# A minibinder against a Bifidobacterium Group 1 glycosyl transferase

The surface this binder covers runs across helices and loops in the latter half of its target, a Group 1 glycosyl transferase from Bifidobacterium. It mixes nonpolar patches with polar and acidic side chains, and the three-helix binder meets it mainly through helices 2 and 3. The structures here are computed, and every verdict on binding comes from calculation rather than experiment.

Target sequence: MSDHTLLIGNVGRFEPQKNQIHLLNIFSEIHKRCADSCLILIGQGSLEESLHRRVAELGLDRQVIFTGSIYRVEDYYAAMDMFVFPSLFEGLPVAPLEAQCSGLPVVMSKSCTDAVNINVKKNLIIDIQDSDEHIANKIYDWYQCVPKDRKSSVESSQFSMAKQIQSFEKIMEEPLE

Starting binder: MTVEEFARKYGVNEEDAEYYYRIMALIGAEVRRVYEAGEKIPKNLYEAARMAKAEADEAARRQ

The two are predicted to dock like this:
């Protein structure tokens, strides 16, 4: 534990939909239980000033890292220990799909559609209506037991992406039953 | 297929093509991993594919 800083990540625009203010509150509670922890926020948006202000209010200036928008996030997913995506609502968002495909343990709000949860064995679904302390406890307890292997399902080559699209299209050809 | 071929096939502009191509590629990557592991495709993965297609079709109608 003391040899490794727990790195929690979130990727997305800094907008109310993505709920990063709430994520800061949750992280504050996790940090109380795991002093050697950091949160990395990758993105930009309208909430940026509010997020910095909240970090200062929480006394977490040294634990919360703002990177700005990152075009190729693969190295960042590889560095994270878990990904937390507490959005108020989503269609089919790219970032949690990327995180799951990188082999990350992922926490998602139940406000997201079940379809986002493509790797149910390594994911935790939270209710953002619960208290921040309760959510943080669930995440911390779950993380102690979640599989930590980091098999990635994504390759970055042009040929691999084309084959990935072919695999997508083949399952779309199957009947609903 | 390339992103350009994808854009033509699905009838979406370049921005939407980049977005949905990435989503569908991610879903496809997990499909491949599951098949290569000899596992059954989970229900949620089928649902993700159906939803991605439906969203791309809706985007095409807005073009």
């Amino acid at each position: 534990m003391s040899d490794h800083t727990l790195l929690i990540g979130n990727v997305g625009r800094f907008e109310p939909q993505k709920n990063q203010i709430h994520l800061l509150n949750i992280f504050s509670e996790i940090h109380k239980r795991c002093a050697d922890s950091c949160l990395i926020l990758i993105g930009q948006g309208s909430l940026e000033e509010s997020l910095h202000r909240r970090v200062a209010e929480l006394g977490l200036d040294r634990q919360v890292i703002f990177t700005g928008s990152i075009y190729r996030v693969e190295d960042y997913y590889a560095a994270m220990d878990m990904f937390v995506f507490p959005s108020l609502f989503e269609g089919l968002p790219v970032a949690p799909l990327e995180a799951q495909c990188s082999g990350l343990p992922v926490v998602m709000s139940k406000s997201c559609t079940d379809a986002v949860n493509i790797n149910v064995k390594k994911n935790l679904i939270i209710d953002i209506q619960d208290s921040d302390e309760h959510i943080a406890n669930k995440i911390y307890d779950w993380y102690q037991c979640v599989p930590k292997d980091r098999k990635s399902s994504v390759e970055s080559s042009q040929f691999s992406m084309a084959k990935q699209i072919q695999s997508f299209e083949k399952i779309m050809e199957e009947p609903l039953e | 297929m390339t992103v350009e071929e994808f854009a033509r096939k699905y009838g979406v502009n370049e921005e939407d093509a980049e977005y949905y191509y990435r989503i569908m590629a991610l879903i496809g990557a997990e499909v491949r991993r599951v098949y290569e592991a000899g596992e059954k495709i989970p229900k949620n993965l089928y649902e993700a594919a159906r939803m991605a297609k439906a969203e791309a079709d809706e985007a095409a109608r807005r073009q």

Each variant is made from, and compared with, the template, meaning the best design so far. All mutations are in the binder.

## The faces of the binder's helices

Q: Binder M24 rests on target F168, L26 lies against target L97, E98 and C101, and K43 has no stable partner. What does M24F/L26A/K43R do?

A: It is predicted to be advantageous and becomes the template. F24 reaches target I165 as well as F168, A26 gives up C101, and R43 stays free. Binder Y10 also gains a hydrogen bond to target E169. An aromatic ring may suit this nonpolar patch, though no mutation can be credited alone.

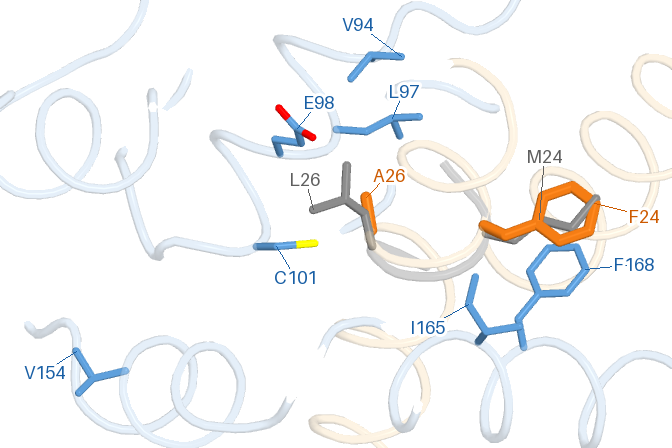
L26A and M24F near target L97, E98, C101, I165 and F168, with old side chains gray, new ones orange and target residues blue. Here and below, any dashes link polar atoms that lie close in one sampled model; the text goes by what most predictions agree on, which may be fewer bonds.

Q: On helix 3, Y46 touches target I171 and L176, R50 target M172 and L176, and M51 target G91, L92 and T113. How does Y46A/R50F/M51Y fare?

A: The model finds it far less likely to bind and cannot place it reliably. Removing one ring while adding others nearby may spoil this helix's fit.

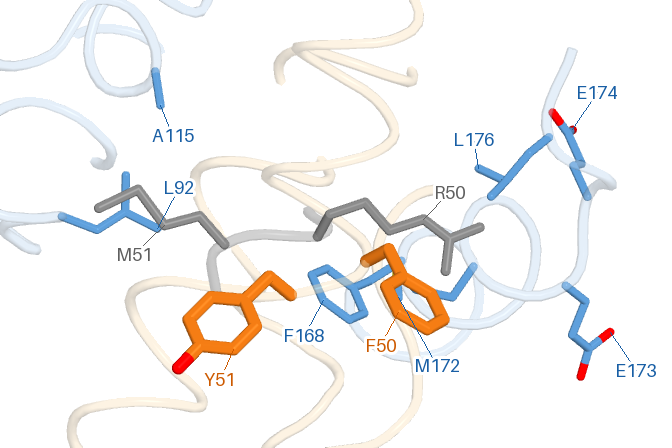
M51Y and R50F, overlaid on the template's pose, near target L92, M172 and L176.

Q: What about A26G/A48L/E55R, where A26 meets target L97 and E98, A48 sits on target A115, and E55 grazes target L92?

A: This is predicted to be severely damaging, and no dependable complex emerges. Glycine may loosen helix 2, and leucine may crowd A115.

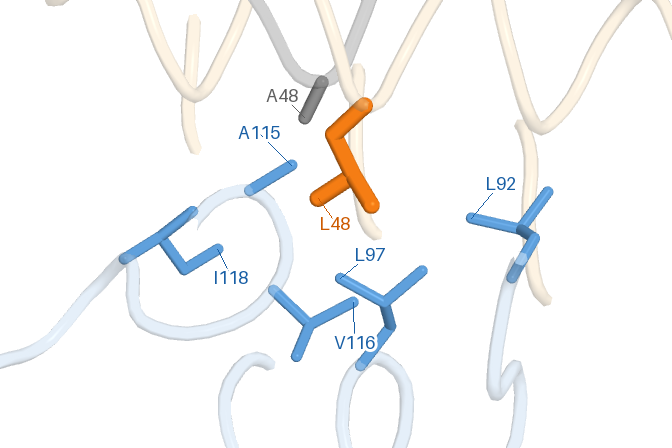
A48L beside target A115, V116 and I118.

Q: In the binder's loop, E39 brushes target K121 and I41 has no lasting contact. What follows from E39L/I41D/A48L, which again alters the alanine on target A115?

A: Binding is much less likely, by the model, and the binder's position is uncertain. A48L is a shared suspect, but replacing a nonpolar loop residue with aspartate could also be costly.

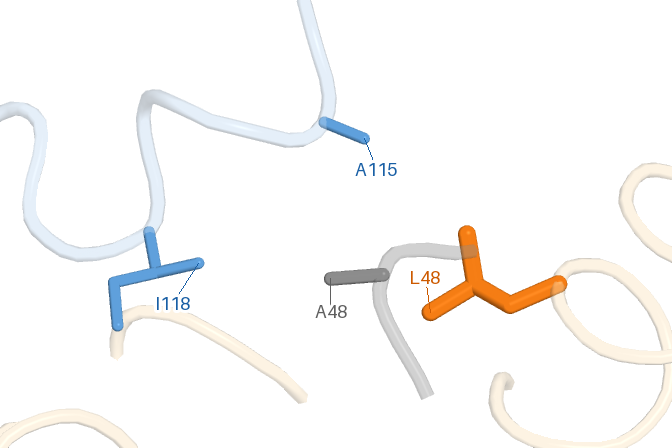
A48L, overlaid on the template's pose, with target A115 and I118.

Q: Y10 hydrogen-bonds to target E169, R50 lies on target M172 and L176, and K53 also meets M172. Where does Y10W/R50E/K53R lead?

A: It is predicted to be highly damaging, leaving no trustworthy pose. Tryptophan lacks tyrosine's hydroxyl and E50 brings negative charge toward the target's acidic tail, so either could contribute.

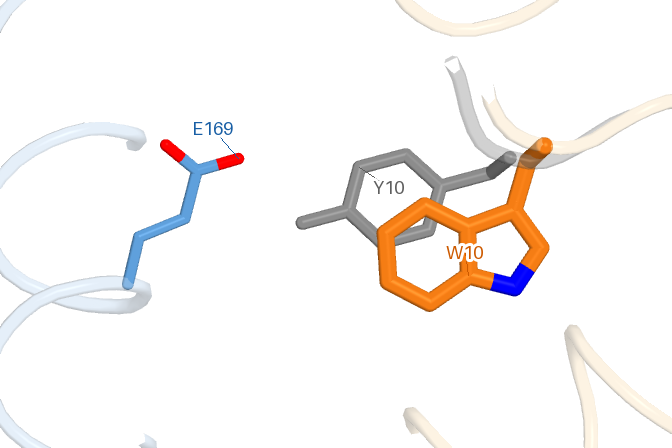
Y10W, overlaid on the template's pose, beside target E169.

Q: How does helix 2 take I23L/R32P/R33Q, given that I23 nestles against target L92, V94 and L97, R32 leans on target S167, and R33 skims target N119?

A: The variant is far less likely to bind, by the model, which settles on no clear arrangement. Proline within a helix disrupts backbone hydrogen bonding, making R32P a plausible cause.

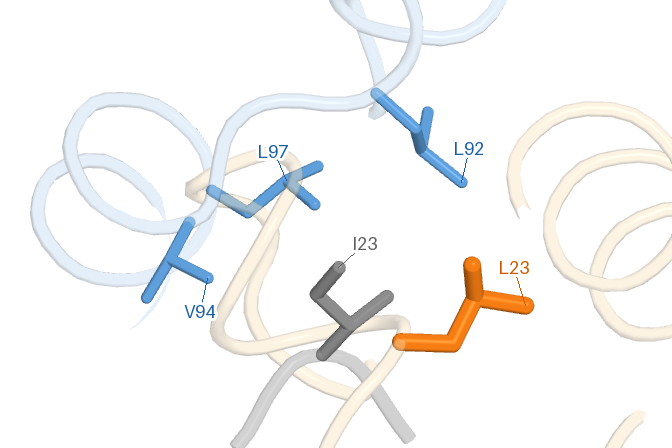
I23L, overlaid on the template's pose, among target L92, V94 and L97.

Q: Y21 covers target M161 and I165, E30 touches target I118, and E39 just reaches target K121. What comes of Y21H/E30R/E39Y?

A: The prediction is that it is very damaging. The binder adopts a different pose, with H21 near target I171 and L176, R30 forming a salt bridge to target D81, and Y39 against target D149 to K151. These contacts probably reflect the loss of the original fit, and they do not compensate for it.

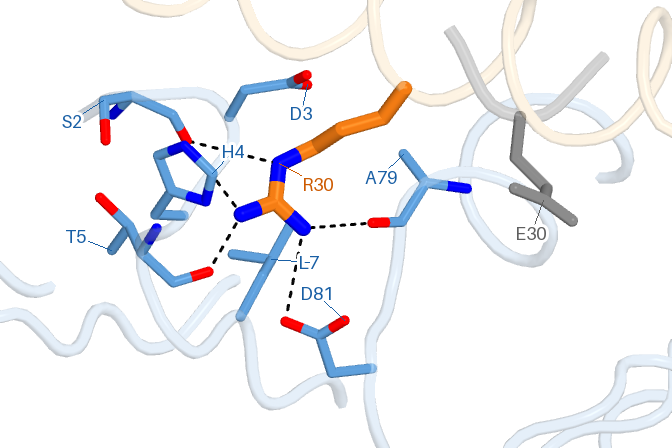
E30R, with the template overlaid on the variant's pose, near target D3, L7, A79 and D81.

## The rim around target E174

Q: Binder Y35 hydrogen-bonds to target E174. What does Y35R do alone?

A: It makes the binder more likely to bind, by the model, and is carried into the template. R35 forms a salt bridge with E174, suggesting that this carboxylate prefers a positive partner to a neutral hydroxyl. Elsewhere, binder Y19 gains a hydrogen bond to the backbone of target L92, and binder E30 reaches target N119.

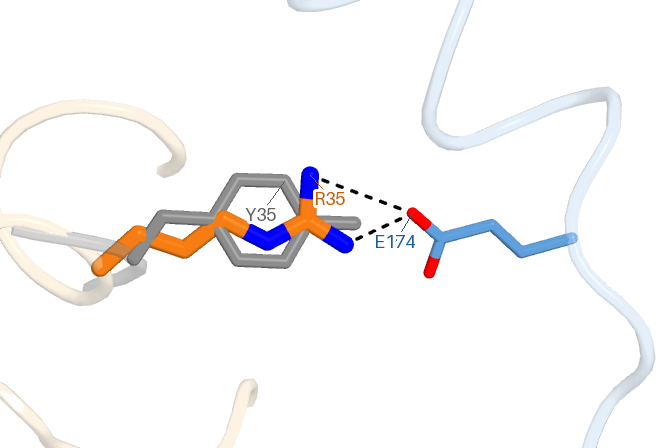
Y35R beside target E174.

Q: Y46 lies on target I171 and L176 and now also hydrogen-bonds to E174, while binder E4 and A37 have no regular partners. What is the effect of E4R/A37S/Y46R?

A: The combination is predicted to be advantageous and becomes the template. R46 keeps the nonpolar contacts, forms a salt bridge with E174 and hydrogen-bonds to the backbone of target P175. R4 and S37 stay clear of the target, so R46 is the likeliest contributor, though it is not tested alone.

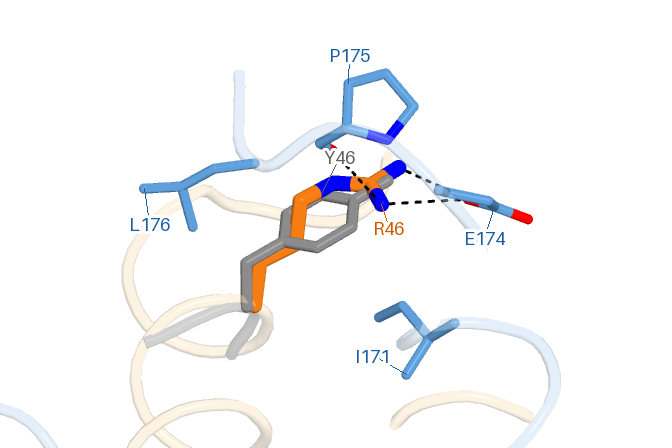
Y46R with target I171, E174, P175 and L176.

## The target's long terminal helix and its surroundings

Q: K9 forms a salt bridge with target E169, F24 rests on target F168, and K53 lies along target M172. What happens with K9E/F24D/K53A?

A: By the model, binding becomes far less likely, with no credible placement. The mutations set like charges together, put a carboxylate on a nonpolar patch and shorten a packing side chain, any of which might be responsible.

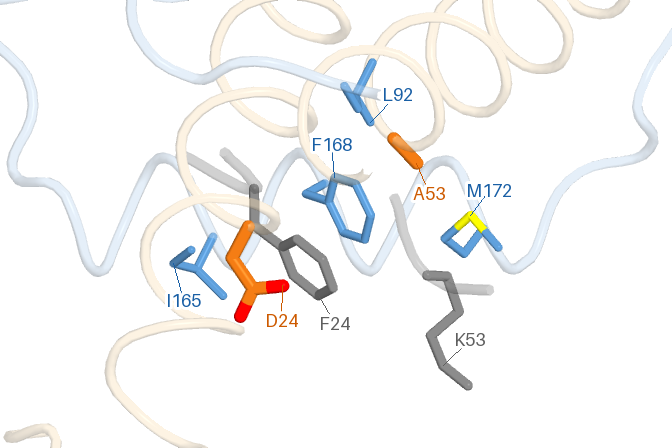
F24D and K53A, overlaid on the template's pose, near target I165, F168 and M172.

Q: And M1F/E30I/E55F, when M1 touches target I165, E30 meets target I118 and N119, and E55 lightly contacts target G91 and L92?

A: It is predicted to be heavily damaging, and the pose is unresolved. Adding hydrophobic bulk is apparently not enough here, although the individual effects cannot be separated.

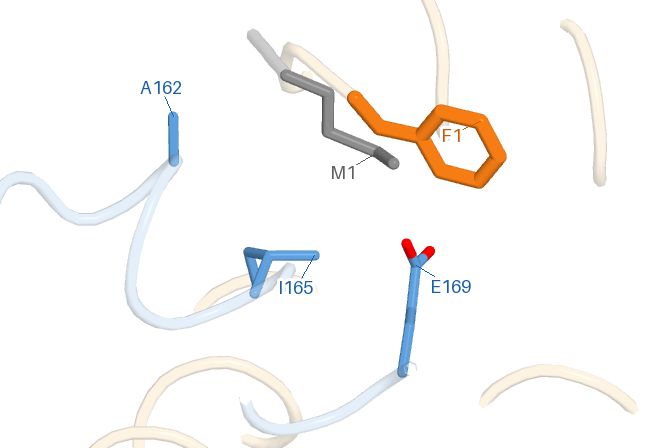
M1F, overlaid on the template's pose, near target A162, I165 and E169.

Q: R33 now runs along target S152, S153 and S156, N44 hydrogen-bonds to the backbone of target N117, and A48 sits on target A115. How does R33E/N44E/A48L compare?

A: This variant is much less likely to bind, by the model. E33 shifts to target K151, E44 loses the hydrogen bond, and binder A29 loses its backbone bond to S156. L48 still touches A115, so the lost polar contacts may matter as much as crowding.

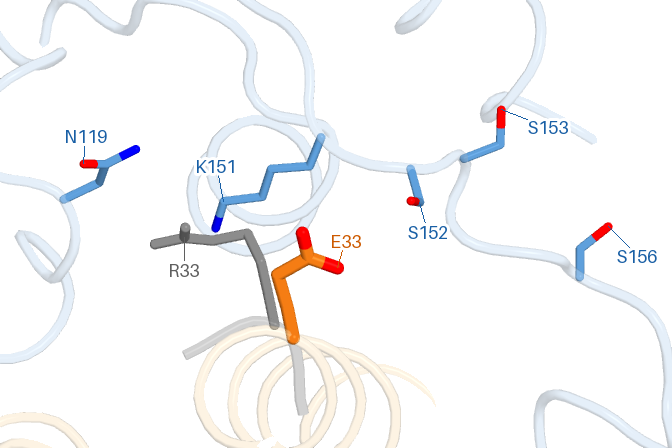
R33E near target K151, S152, S153 and S156.

Q: What does M1L alone do to the binder residue that rests on target I165?

A: It is predicted to be strongly damaging. L1 only grazes target A162 and I165, and helix 2 loses contacts with target N119, S156 and F159. Methionine's flexible, unbranched chain may fit best, but the local contacts hardly explain so large an effect.

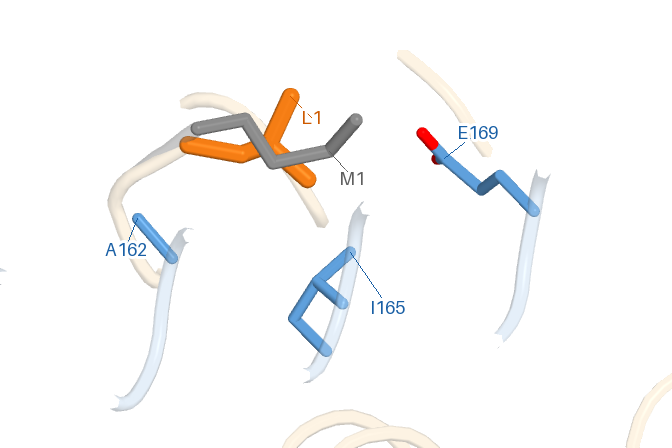
M1L near target A162, I165 and E169.

Q: R22 touches target V94 and pairs with target E98. A25 sits on target M161, and A29 meets target C101, Q164 and S156. What is the result of R22V/A25R/A29Y?

A: The model rates it far less likely to bind and finds no convincing pose. Valine cannot keep the salt bridge, and large side chains probably do not fit where the alanines sit.

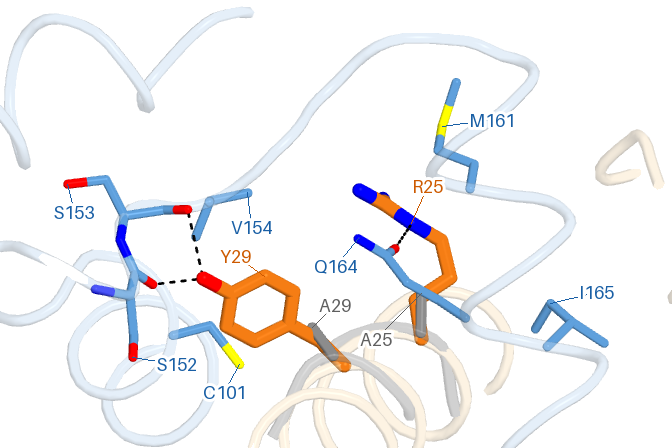
A29Y and A25R near target C101, S153, M161 and Q164.

## Helix 3 and the target's tail

Q: R50 stretches across target M172 and L176 and hydrogen-bonds to the backbone of target E174. What does R50A change?

A: The mutation is predicted to be damaging. A50 scarcely reaches M172 and loses the other contacts, which suggests that arginine's length and polar tip are useful.

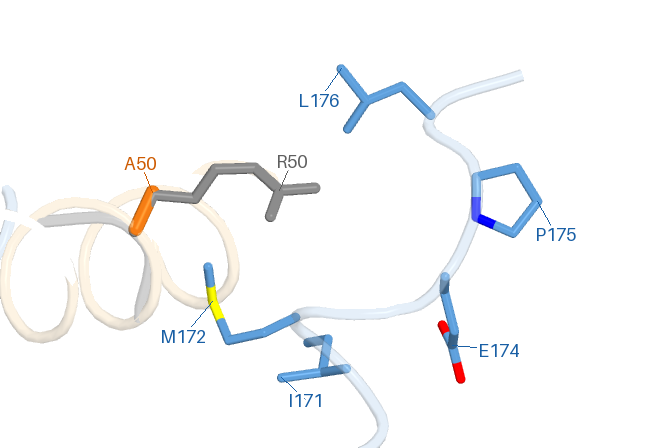
R50A near target M172, E174 and L176.

Q: Starting from the same arginine and its contacts, how does R50E fare?

A: It is less likely to bind than the template, by the model. E50 keeps M172 but loses L176 and the backbone bond. Since neutral alanine also falls short, charge repulsion is unlikely to be the whole explanation.

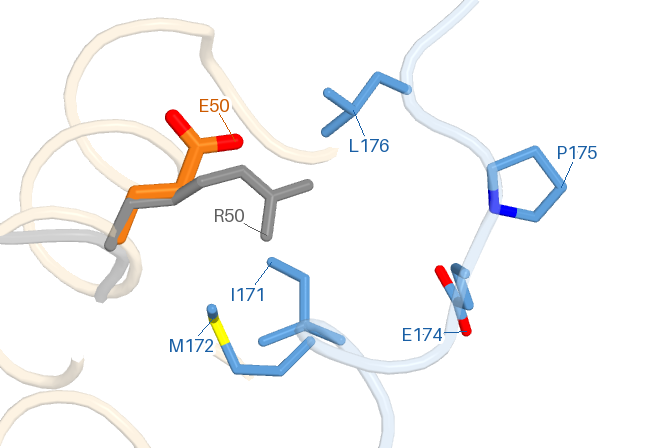
R50E near target M172, E174 and L176.

## Along helix 2

Q: A26 touches target L97 and E98, R33 lies along target S152, S153 and S156, and R35 pairs with target E174. What does A26L/R33Q/R35Y bring?

A: It is predicted to be damaging. L26 regains target C101, while binder A29 loses both C101 and its bond to S156. Q33 only brushes target K151 and S152, and Y35 touches target K170 but trades the salt bridge for a hydrogen bond. That trade fits the earlier Y35R result, though the other mutations may contribute.

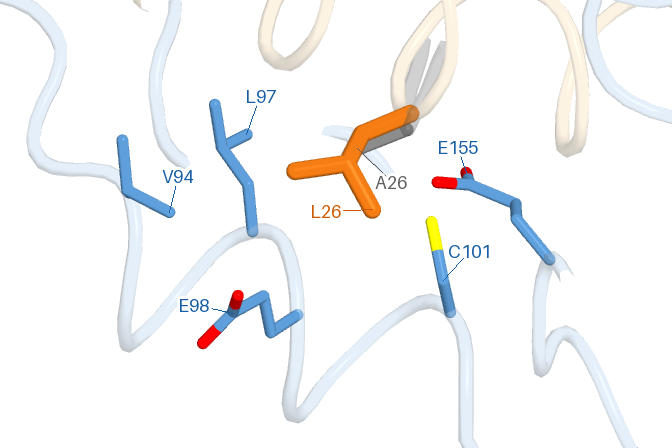
A26L near target L97, E98 and C101.

## The whole interface

The best design carries E4R/M24F/L26A/Y35R/A37S/K43R/Y46R. It is far more likely to bind than the starting binder, by the model, and its predicted interface is confident.

Final binder: MTVREFARKYGVNEEDAEYYYRIFAAIGAEVRRVRESGEKIPRNLREAARMAKAEADEAARRQ

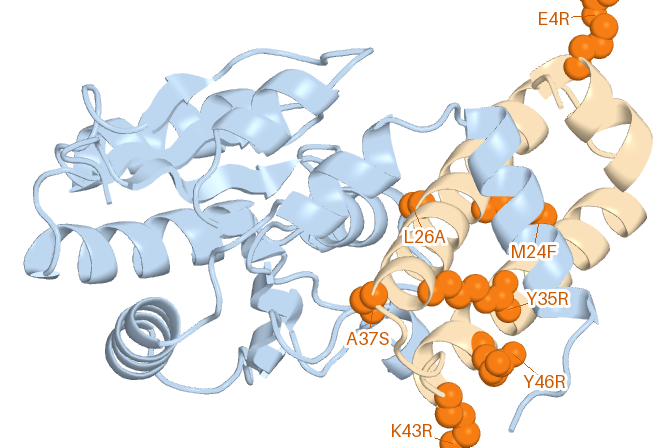
The final complex, with the target pale blue, the binder pale orange and side chains that differ from the start as orange spheres.

The predictions favor a nonpolar center, with binder F24, I27, A49 and A52 on target F168, and binder I23 against target L92, V94 and L97. At the rim they favor positive side chains: binder R35 and R46 for target E174, K9 for target E169, R22 for target E98, and R50 along the target's tail. Single mutations support R35, R50 and M1 directly, while the other preferences are inferred from contacts and combined mutations.

The modelled fit also favors small residues at binder positions 25, 26, 29 and 48, and keeping the polar contacts of R33 and N44. It argues against bulk at those close-set alanines, proline or glycine within helix 2, and acidic side chains facing the target's nonpolar center or acidic tail.